# Design review of a nanobody against Gp48

Target, Gp48: MIKFEIKDNKTGKTSTYTKDAITMGEAERFYETMDKMKKEAEKENAKASNVRKIEREFFVSLFADQGLTEEDVLENMSTRAYKKASDEIFREINAEDEEDSEDATEEVGKTEKQQQ

Starting nanobody, numbered sequentially rather than by an antibody scheme: QVQLQESGGGLVQAGGSLRLSCAASGTDFSISNMGWYRQAPGKEREFVATINSDGSTYYADSVKGRFTISRDNAKNTVYLQMNSLKPEDTAVYYCAVGEGETFFLYIWGQGTQVTVSS

Predicted structure:
């Protein structure tokens, strides 16, 4: 399970975002996003900010149904939290062959035998 | 300007081993995630392995236990040790990096051919 919090620096309000699984369509969009970033970086006048925006748009799209916006990420999310969430997303997409992944262990660990 | 140069590919018998190398230049890759993708003729690209800047590693299930990724930051080089090779491992292997700590490895080399014969 992917989970992170964002505290709005203006209001102090904290929002929590979660994702239990990556759909096959979302996994395809990950690779489409990588292709877009590759094409953008190959442009004669490529700007690193344009490449980063493409990545950020994908990230936002995964949580948009929970109200996440690009502004939330840019203004209120730490680089460390973004990196951690991105790592978890990557693992879900590329290492999904085992059902006892870190997310499954965390969820089950709260209800597993030693925590009964 | 980022440049990636793969080497170490070739023809090998099933059950054999190869070690791929990828030398990177043009930026500081010590803070970058690096990895390998492969593509067989007529198939879509396949994730093989990544090694993060902190040294953590991830593998596709099809190669776990047989392949080992490592890096040498002093040489800006990533390696893929491939053991117990199978004909299904036949592909062009691409070194890939992202600038910074991104998991989108959007900069690729030219690739090196690996052919595993029975």
């Amino acid at each position: 399970m992917i989970k992170f919090e964002i505290k709005d620096n203006k209001t102090g309000k904290t929002s929590t975002y979660t994702k239990d699984a990556i759909t096959m369509g979302e996994a395809e969009r990950f690779y489409e996003t990588m292709d877009k970033m590759k094409k953008e970086a190959e442009k004669e006048n490529a700007k690193a900010s344009n490449v980063r925006k493409i990545e950020r748009e994908f990230f936002v799209s995964l949580f948009a149904d929970q109200g996440l916006t690009e502004e939330d990420v840019l203004e209120n999310m730490s680089t460390r939290a973004y990196k951690k969430a991105s790592d978890e997303i990557f693992r879900e997409i590329n290492a999904e062959d085992e059902e006892d992944s870190e997310d499954a262990t965390e969820e089950v660990g709260k209800t597993e035998k030693q925590q009964q | 300007q980022v440049q990636l140069q793969e080497s170490g590919g070739g023809l090998v018998q099933a059950g054999g081993s190869l070690r791929l190398s990828c030398a990177a230049s043009g930026t500081d890759f010590s803070i970058s995630n690096m990895g390998w993708y492969r593509q067989a003729p007529g198939k879509e690209r396949e994730f093989v392995a990544t090694i993060n800047s902190d040294g953590s590693t991830y593998y596709a299930d099809s190669v776990k236990g047989r392949f080992t990724i490592s890096r040498d930051n002093a040489k800006n080089t990533v390696y893929l040790q491939m053991n117990s090779l199978k004909p299904e491992d036949t592909a062009v292997y691409y070194c890939a990096v992202g600038e910074g700590e991104t998991f989108f490895l959007y900069i690729w080399g030219q690739g090196t051919q690996v052919t595993v014969s029975s």

All structures and binding changes described here are computational predictions, not experimental observations.

1. S53E+T102N+F103W+Y106I against Gp48 is predicted to be strongly unfavorable. In the starting design, binder T102 hydrogen-bonds to target E55, F103 lies against target S86, D87 and F90, and Y106 covers target M37, K38, A41 and V51. Binder S53 only grazes target K83. The variant has no reliable pose, so the loss cannot be traced to one replacement. The starting design remains the template.

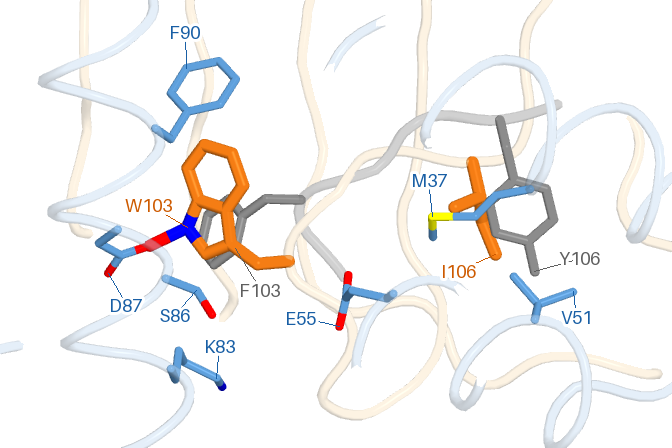
F103W+Y106I near target M37, V51, D87 and F90, with old side chains in gray, new ones in orange and target residues in blue. These views use one predicted model apiece and draw its polar contacts as dashes; a bond that most other predictions lack is treated as absent in the text.

2. The L105H variant looks, in the model, like a better binder than the template. Leucine at this CDR3 position hardly reaches target M34, whereas histidine rests against target F90. Binder N52 gains a hydrogen bond to target D87 and F103 reaches target K83, while framework contacts with target Y31 and E98 are lost. The gain may therefore come partly from adjustments elsewhere. L105H enters the template.

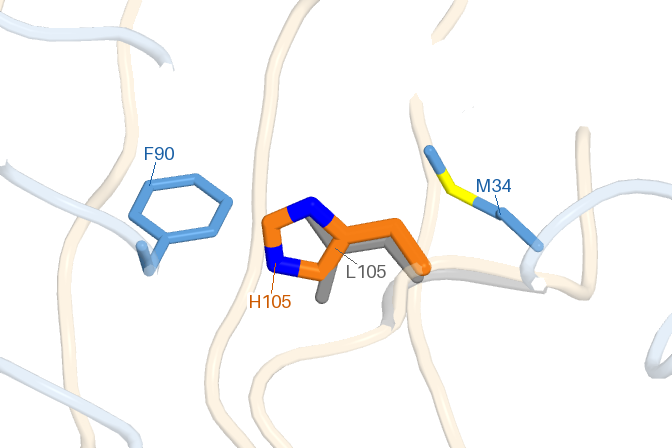
L105H with target M34 and F90.

3. Looking at S56R+Y58A+T102S+H105L, the computed binding verdict is favorable. In CDR2, S56 has no stable partner, but arginine forms a salt bridge with target D87 and lies against target R91 despite their like charges. A58 keeps contact with R91 but gives up the tyrosine's hydrogen bond to D87 and its contact with target A95. S102 preserves the bond to target E55, and restoring L105 removes that position's contact with target F90. New hydrogen bonds join binder Y37 to target Y31 and, through backbone, binder T57 to target R91. The salt bridge plausibly helps, though its share is not isolated. This variant becomes the template.

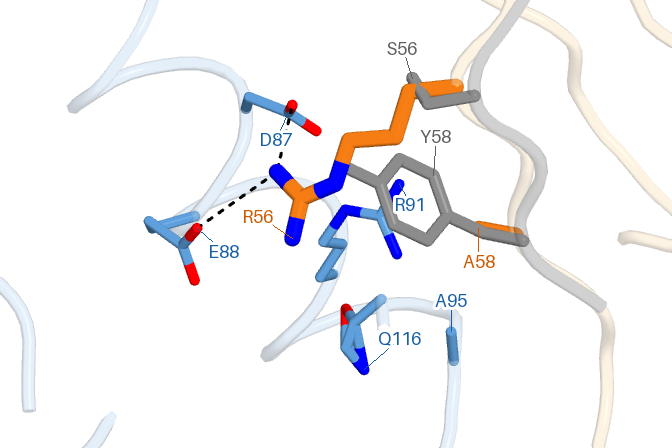
S56R+Y58A with target D87, R91 and A95.

4. F104Y in the binder is expected to lower affinity for Gp48. This CDR3 phenylalanine sits among target F30, T33, M34, M37, E55 and F58. Tyrosine keeps most of these neighbors but loses M34, which suggests that the largely nonpolar pocket accommodates an added hydroxyl poorly.

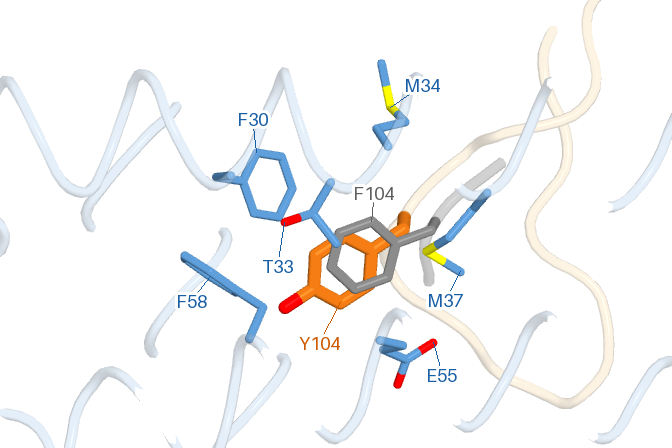
F104Y among target F30, T33, M34, M37, E55 and F58.

5. For L105I against Gp48, the prediction is strongly unfavorable. Leucine only brushes target M34, yet the isoleucine variant cannot be placed with confidence. The contacts do not explain this, although branching next to the backbone might alter the shape of CDR3.

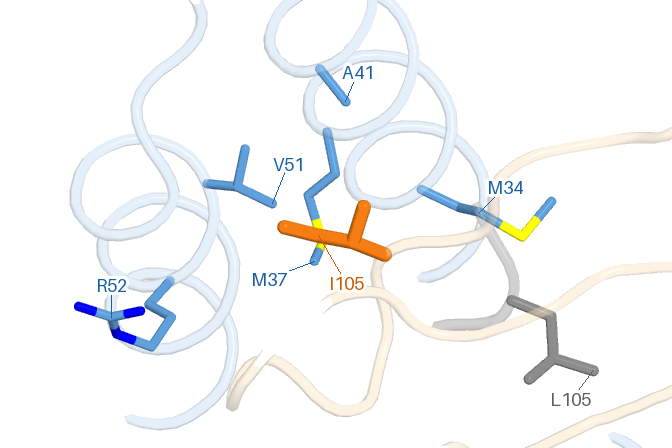
L105I laid onto the template's pose, near target M34, M37 and V51.

6. The R56I+A58D+F103N+Y106K variant is modelled as a far worse binder than the template. It removes the arginine that pairs with target D87, the ring lying on target K83, S86, D87 and F90, and the ring covering the patch around target M37 and V51. No dependable pose emerges. Lost charge pairing and lost aromatic packing could both contribute.

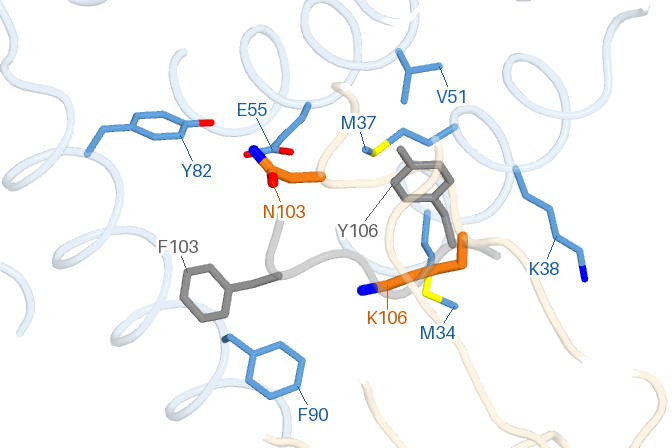
F103N+Y106K laid onto the template's pose, near target M37, K38, V51 and F90.

7. For A58E, the predicted binding verdict is unfavorable. Alanine simply touches target R91, and glutamate adds a salt bridge to it. Binder R45 also gains a hydrogen bond to the backbone of target Y31, but the backbone hydrogen bond between binder T57 and target R91 disappears. The new charge pair may not repay that loss and the cost of stripping water from a carboxylate.

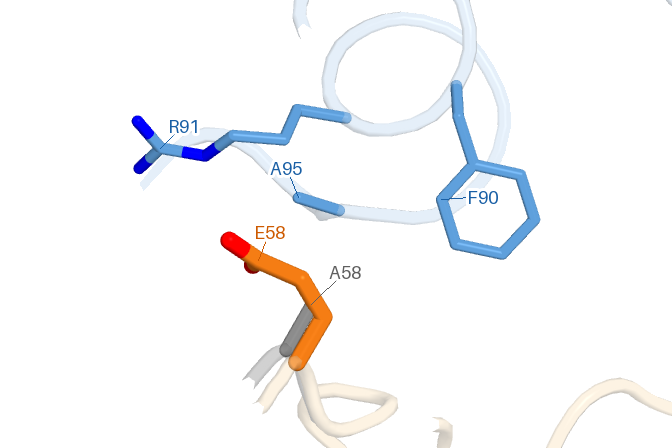
A58E with target F90, R91 and A95.

8. N52R in the binder is expected to weaken binding to Gp48. The CDR2 asparagine hydrogen-bonds to target D87. Arginine makes a salt bridge there instead, but brings more positive charge near target R91, and binder R56 loses its hold on both residues. The binder's arginines appear to compete for the same site.

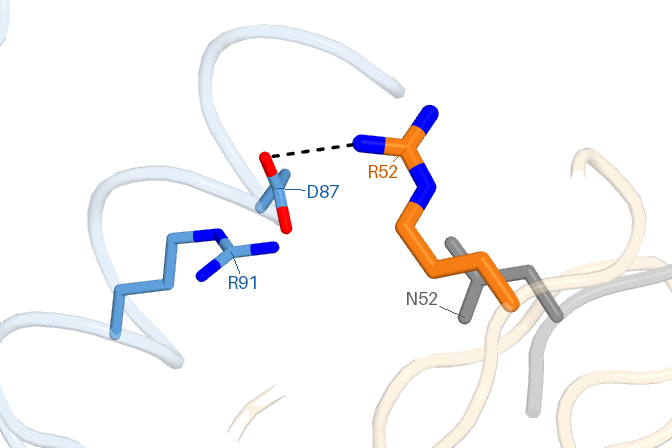
N52R with target D87 and R91.

9. N52D+R56E+A58F+F104L against Gp48 computes as strongly unfavorable. D52 puts a negative charge beside target D87 in place of a hydrogen bond, and E56 has no lasting partner where arginine had a salt bridge. F58 in the binder extends from target R91 to N94, while L104 no longer reaches target F58. The pose shifts, and binder F103 leaves target D87. Both charge repulsion and a poorly filled pocket are plausible causes.

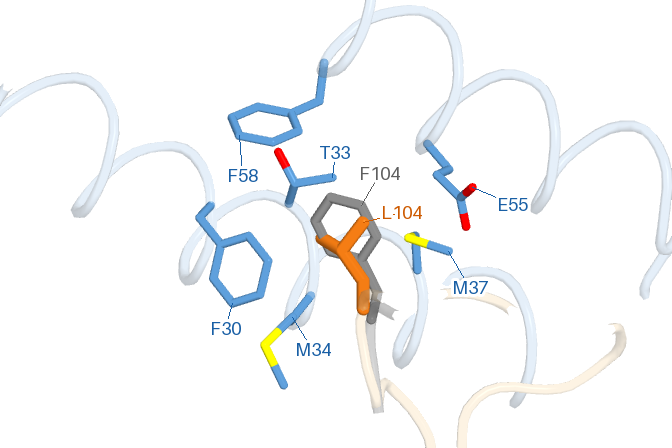
F104L with target F30, M34, M37 and F58.

10. The Y59Q variant looks, by prediction, like neither a better nor a worse binder than the template. The CDR2 tyrosine skims target A95 and E96, and glutamine skims only A95, so there seems to be little to lose at this edge. The template keeps Y59.

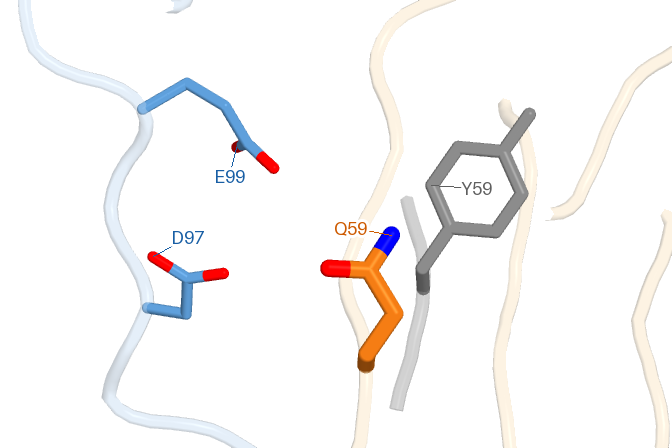
Y59Q with target D97 and E99.

11. Looking at T50Y+E101Q+S102N+L105M, the modelled binding verdict is strongly unfavorable. Y50 keeps the threonine's contact with target F90 and adds a hydrogen bond to target D87, while M105 also reaches F90. However, Q101 loses the salt bridge to target K83, and N102 rests on target M37 and E55 without the serine's hydrogen bond. Binder R56 also loses its bridge to D87, and binder Y37 its bond to target Y31. These losses apparently outweigh the gains, which include backbone hydrogen bonds between CDR3 and E55.

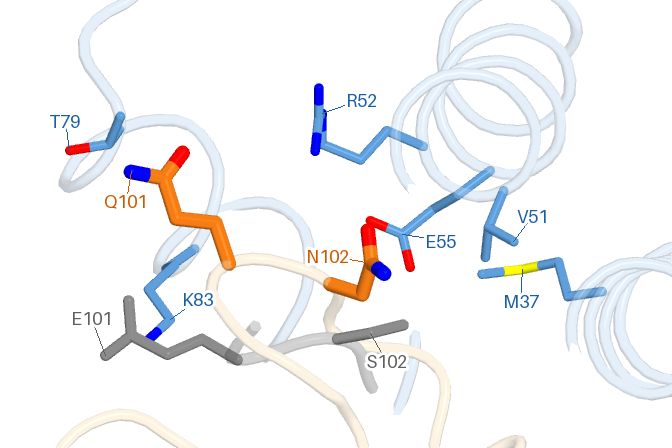
E101Q+S102N with target M37, E55, T79 and K83.

12. L105H in the present binder is expected to lower affinity for Gp48. Histidine again trades a faint contact with target M34 for packing against target F90. This time binder Y37 loses a hydrogen bond as well as packing with target Y31, and binder W108 leaves target M34. The replacement that helps in variant 2 may hurt here because this template has more framework contact to lose.

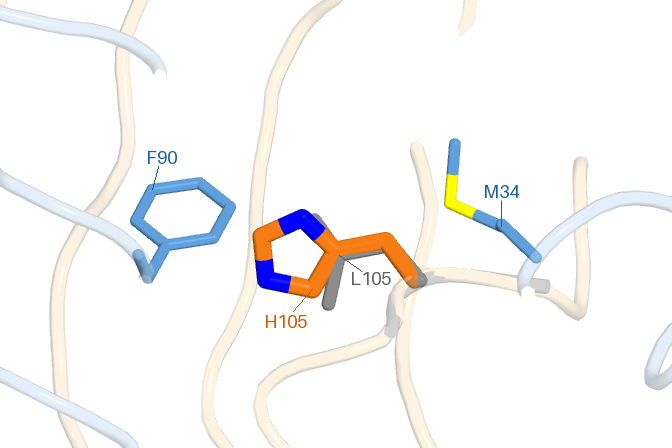
L105H beside target M34 and F90.

13. S102N+F104K+L105D+Y106H against Gp48 is predicted to be highly unfavorable. The template uses this stretch of CDR3 to bond with target E55 and cover the nonpolar surface around target F30, M37 and V51. The variant yields no trustworthy pose. A much more polar loop probably suits that surface badly, though the individual effects cannot be separated.

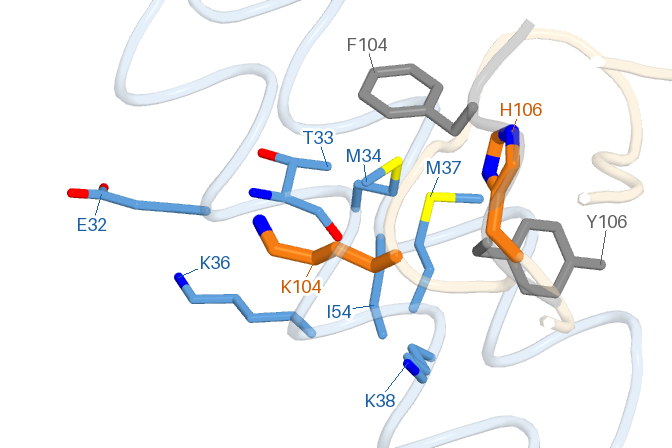
F104K+Y106H laid onto the template's pose, near target T33, M34, M37 and K38.

14. The N52D+R56D+F104L+L105F variant looks like a far worse binder than the template in the calculation. Binder N52 and R56, both partners of target D87, become acidic, the pocket residue at 104 shrinks, and the lightly engaged L105 grows. With no reliable pose, repulsion from D87 and poorer packing remain inferences, consistent with variant 9.

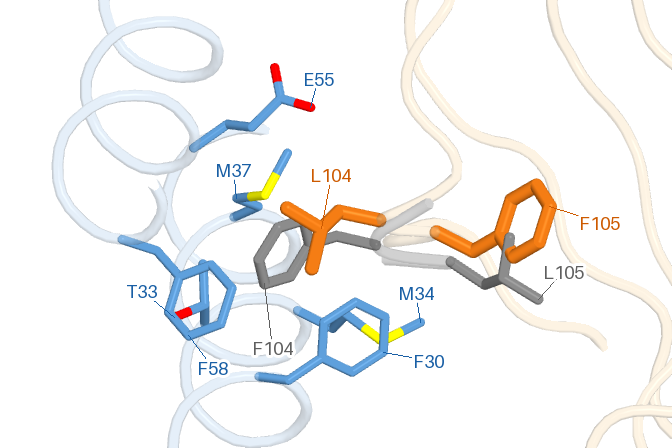
F104L+L105F with target F30, M34, M37 and F58.

15. For L105E, the computed binding verdict is strongly unfavorable. As with isoleucine, no convincing pose is found, and leucine's marginal contact with target M34 does not account for so large a loss. Position 105 may matter more for the conformation of CDR3 than for direct contact.

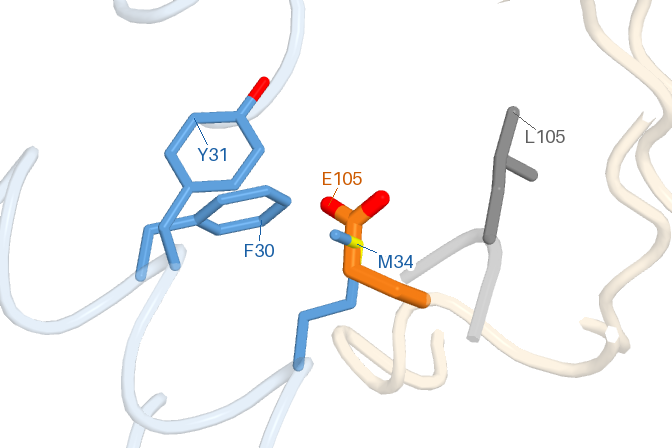
L105E laid onto the template's pose, near target F30, Y31 and M34.

16. F104L in the binder is expected to reduce affinity for Gp48 sharply. Leucine retains most of the pocket contacts but falls short of target F58. The pose changes, with binder F103 leaving target D87 and meeting target F30 and E55. This replacement alone is thus enough for a large loss, so variants 9 and 14 cannot establish the cost of their acidic replacements.

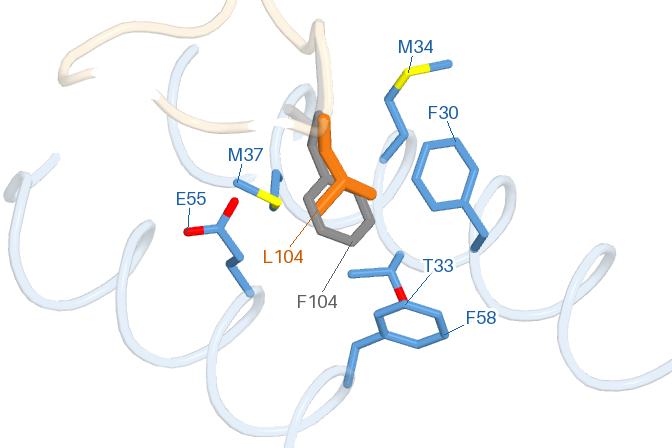
F104L among target F30, T33, M34, M37, E55 and F58.

17. Y59F against Gp48 has essentially no predicted effect. Like tyrosine, phenylalanine only brushes target A95 and E96, adding a faint touch on target N94. Together with Y59Q, this suggests that neither the hydroxyl nor the ring matters much. Y59 stays in the template.

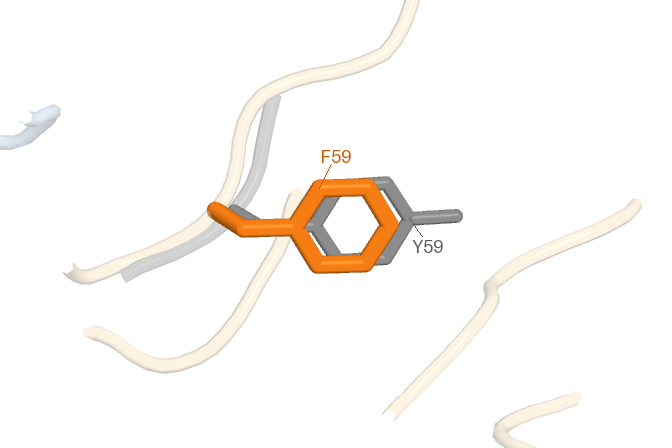
Y59F, with no target residue near enough to be drawn.

18. The F104N variant is modelled as a much poorer binder than the template. Asparagine still touches target F30, M34 and M37 but loses T33, E55 and F58. A new contact between binder Y37 and target M34 does not rescue it. A small polar amide probably leaves the nonpolar pocket underfilled.

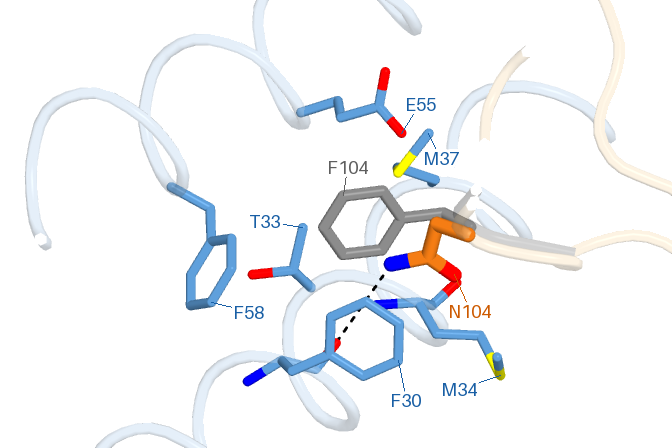
F104N among target F30, T33, M34, M37, E55 and F58.

19. Looking at S102Y, the predicted binding verdict is strongly unfavorable. Serine hydrogen-bonds to target E55, whereas tyrosine lies against target R52 and E55 and bonds to the backbone of target A48. The binder shifts, losing the salt bridge from E101 to target K83 and the hydrogen bond from Y37 to target Y31. The bulky ring seems to gain its contacts by displacing the wider interface.

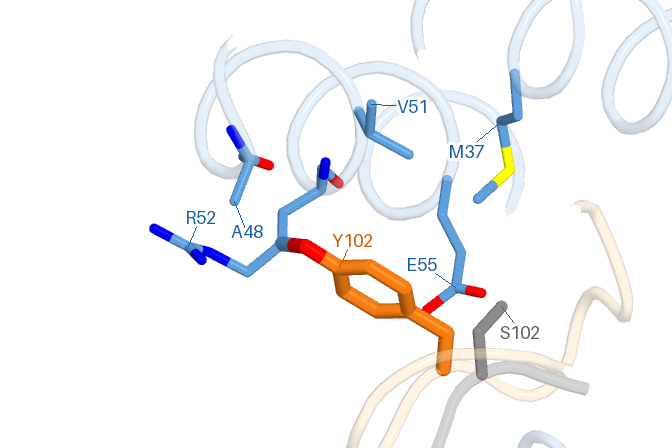
S102Y with target A48, R52 and E55.

The best design overall is variant 3, which is predicted to bind better than the starting nanobody and has a confidently modelled interface. Because it reverses L105H, its net replacements are S56R+Y58A+T102S.

Final nanobody: QVQLQESGGGLVQAGGSLRLSCAASGTDFSISNMGWYRQAPGKEREFVATINSDGRTAYADSVKGRFTISRDNAKNTVYLQMNSLKPEDTAVYYCAVGEGESFFLYIWGQGTQVTVSS

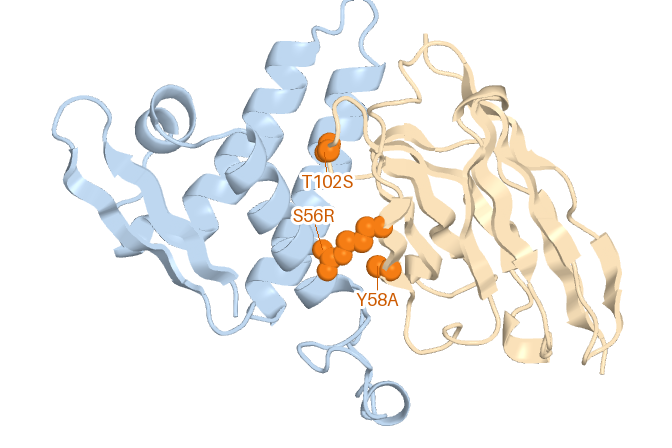
The whole final complex, with Gp48 in pale blue, the nanobody in pale orange and side chains that differ from the start as orange spheres.

The predictions favor a binder that lays aromatic CDR3 side chains against the helices of Gp48. The clearest preference is for phenylalanine at 104, in the pocket lined by target F30, M34, M37 and F58, where tyrosine does worse and leucine or asparagine far worse. Binder F103, against target F90, and Y106, against target M37 and V51, also look worth keeping, although they are replaced only in combinations. Nearby, the favored designs have a small hydroxyl side chain at 102, serine or threonine, for target E55, and glutamate at 101 for target K83. Leucine is preferred at 105 in the final design despite its slight contact.

In CDR2, the favored arrangement has N52 and R56 sharing target D87, with alanine at 58 and the backbone hydrogen bond between T57 and target R91 intact. The framework also takes part: Y37 meets target Y31, R45 pairs with target D35, F47 lies on target F90 and N94, and W108 touches target M34. Binder position 59 tolerates both replacements tried.

The predictions argue against arginine at 52 alongside R56, glutamate at 58, tyrosine at 102, and isoleucine or glutamate at 105, while the value of histidine at 105 depends on the rest of the design. A new salt bridge or hydrogen bond on this target should be weighed against the contacts it displaces elsewhere.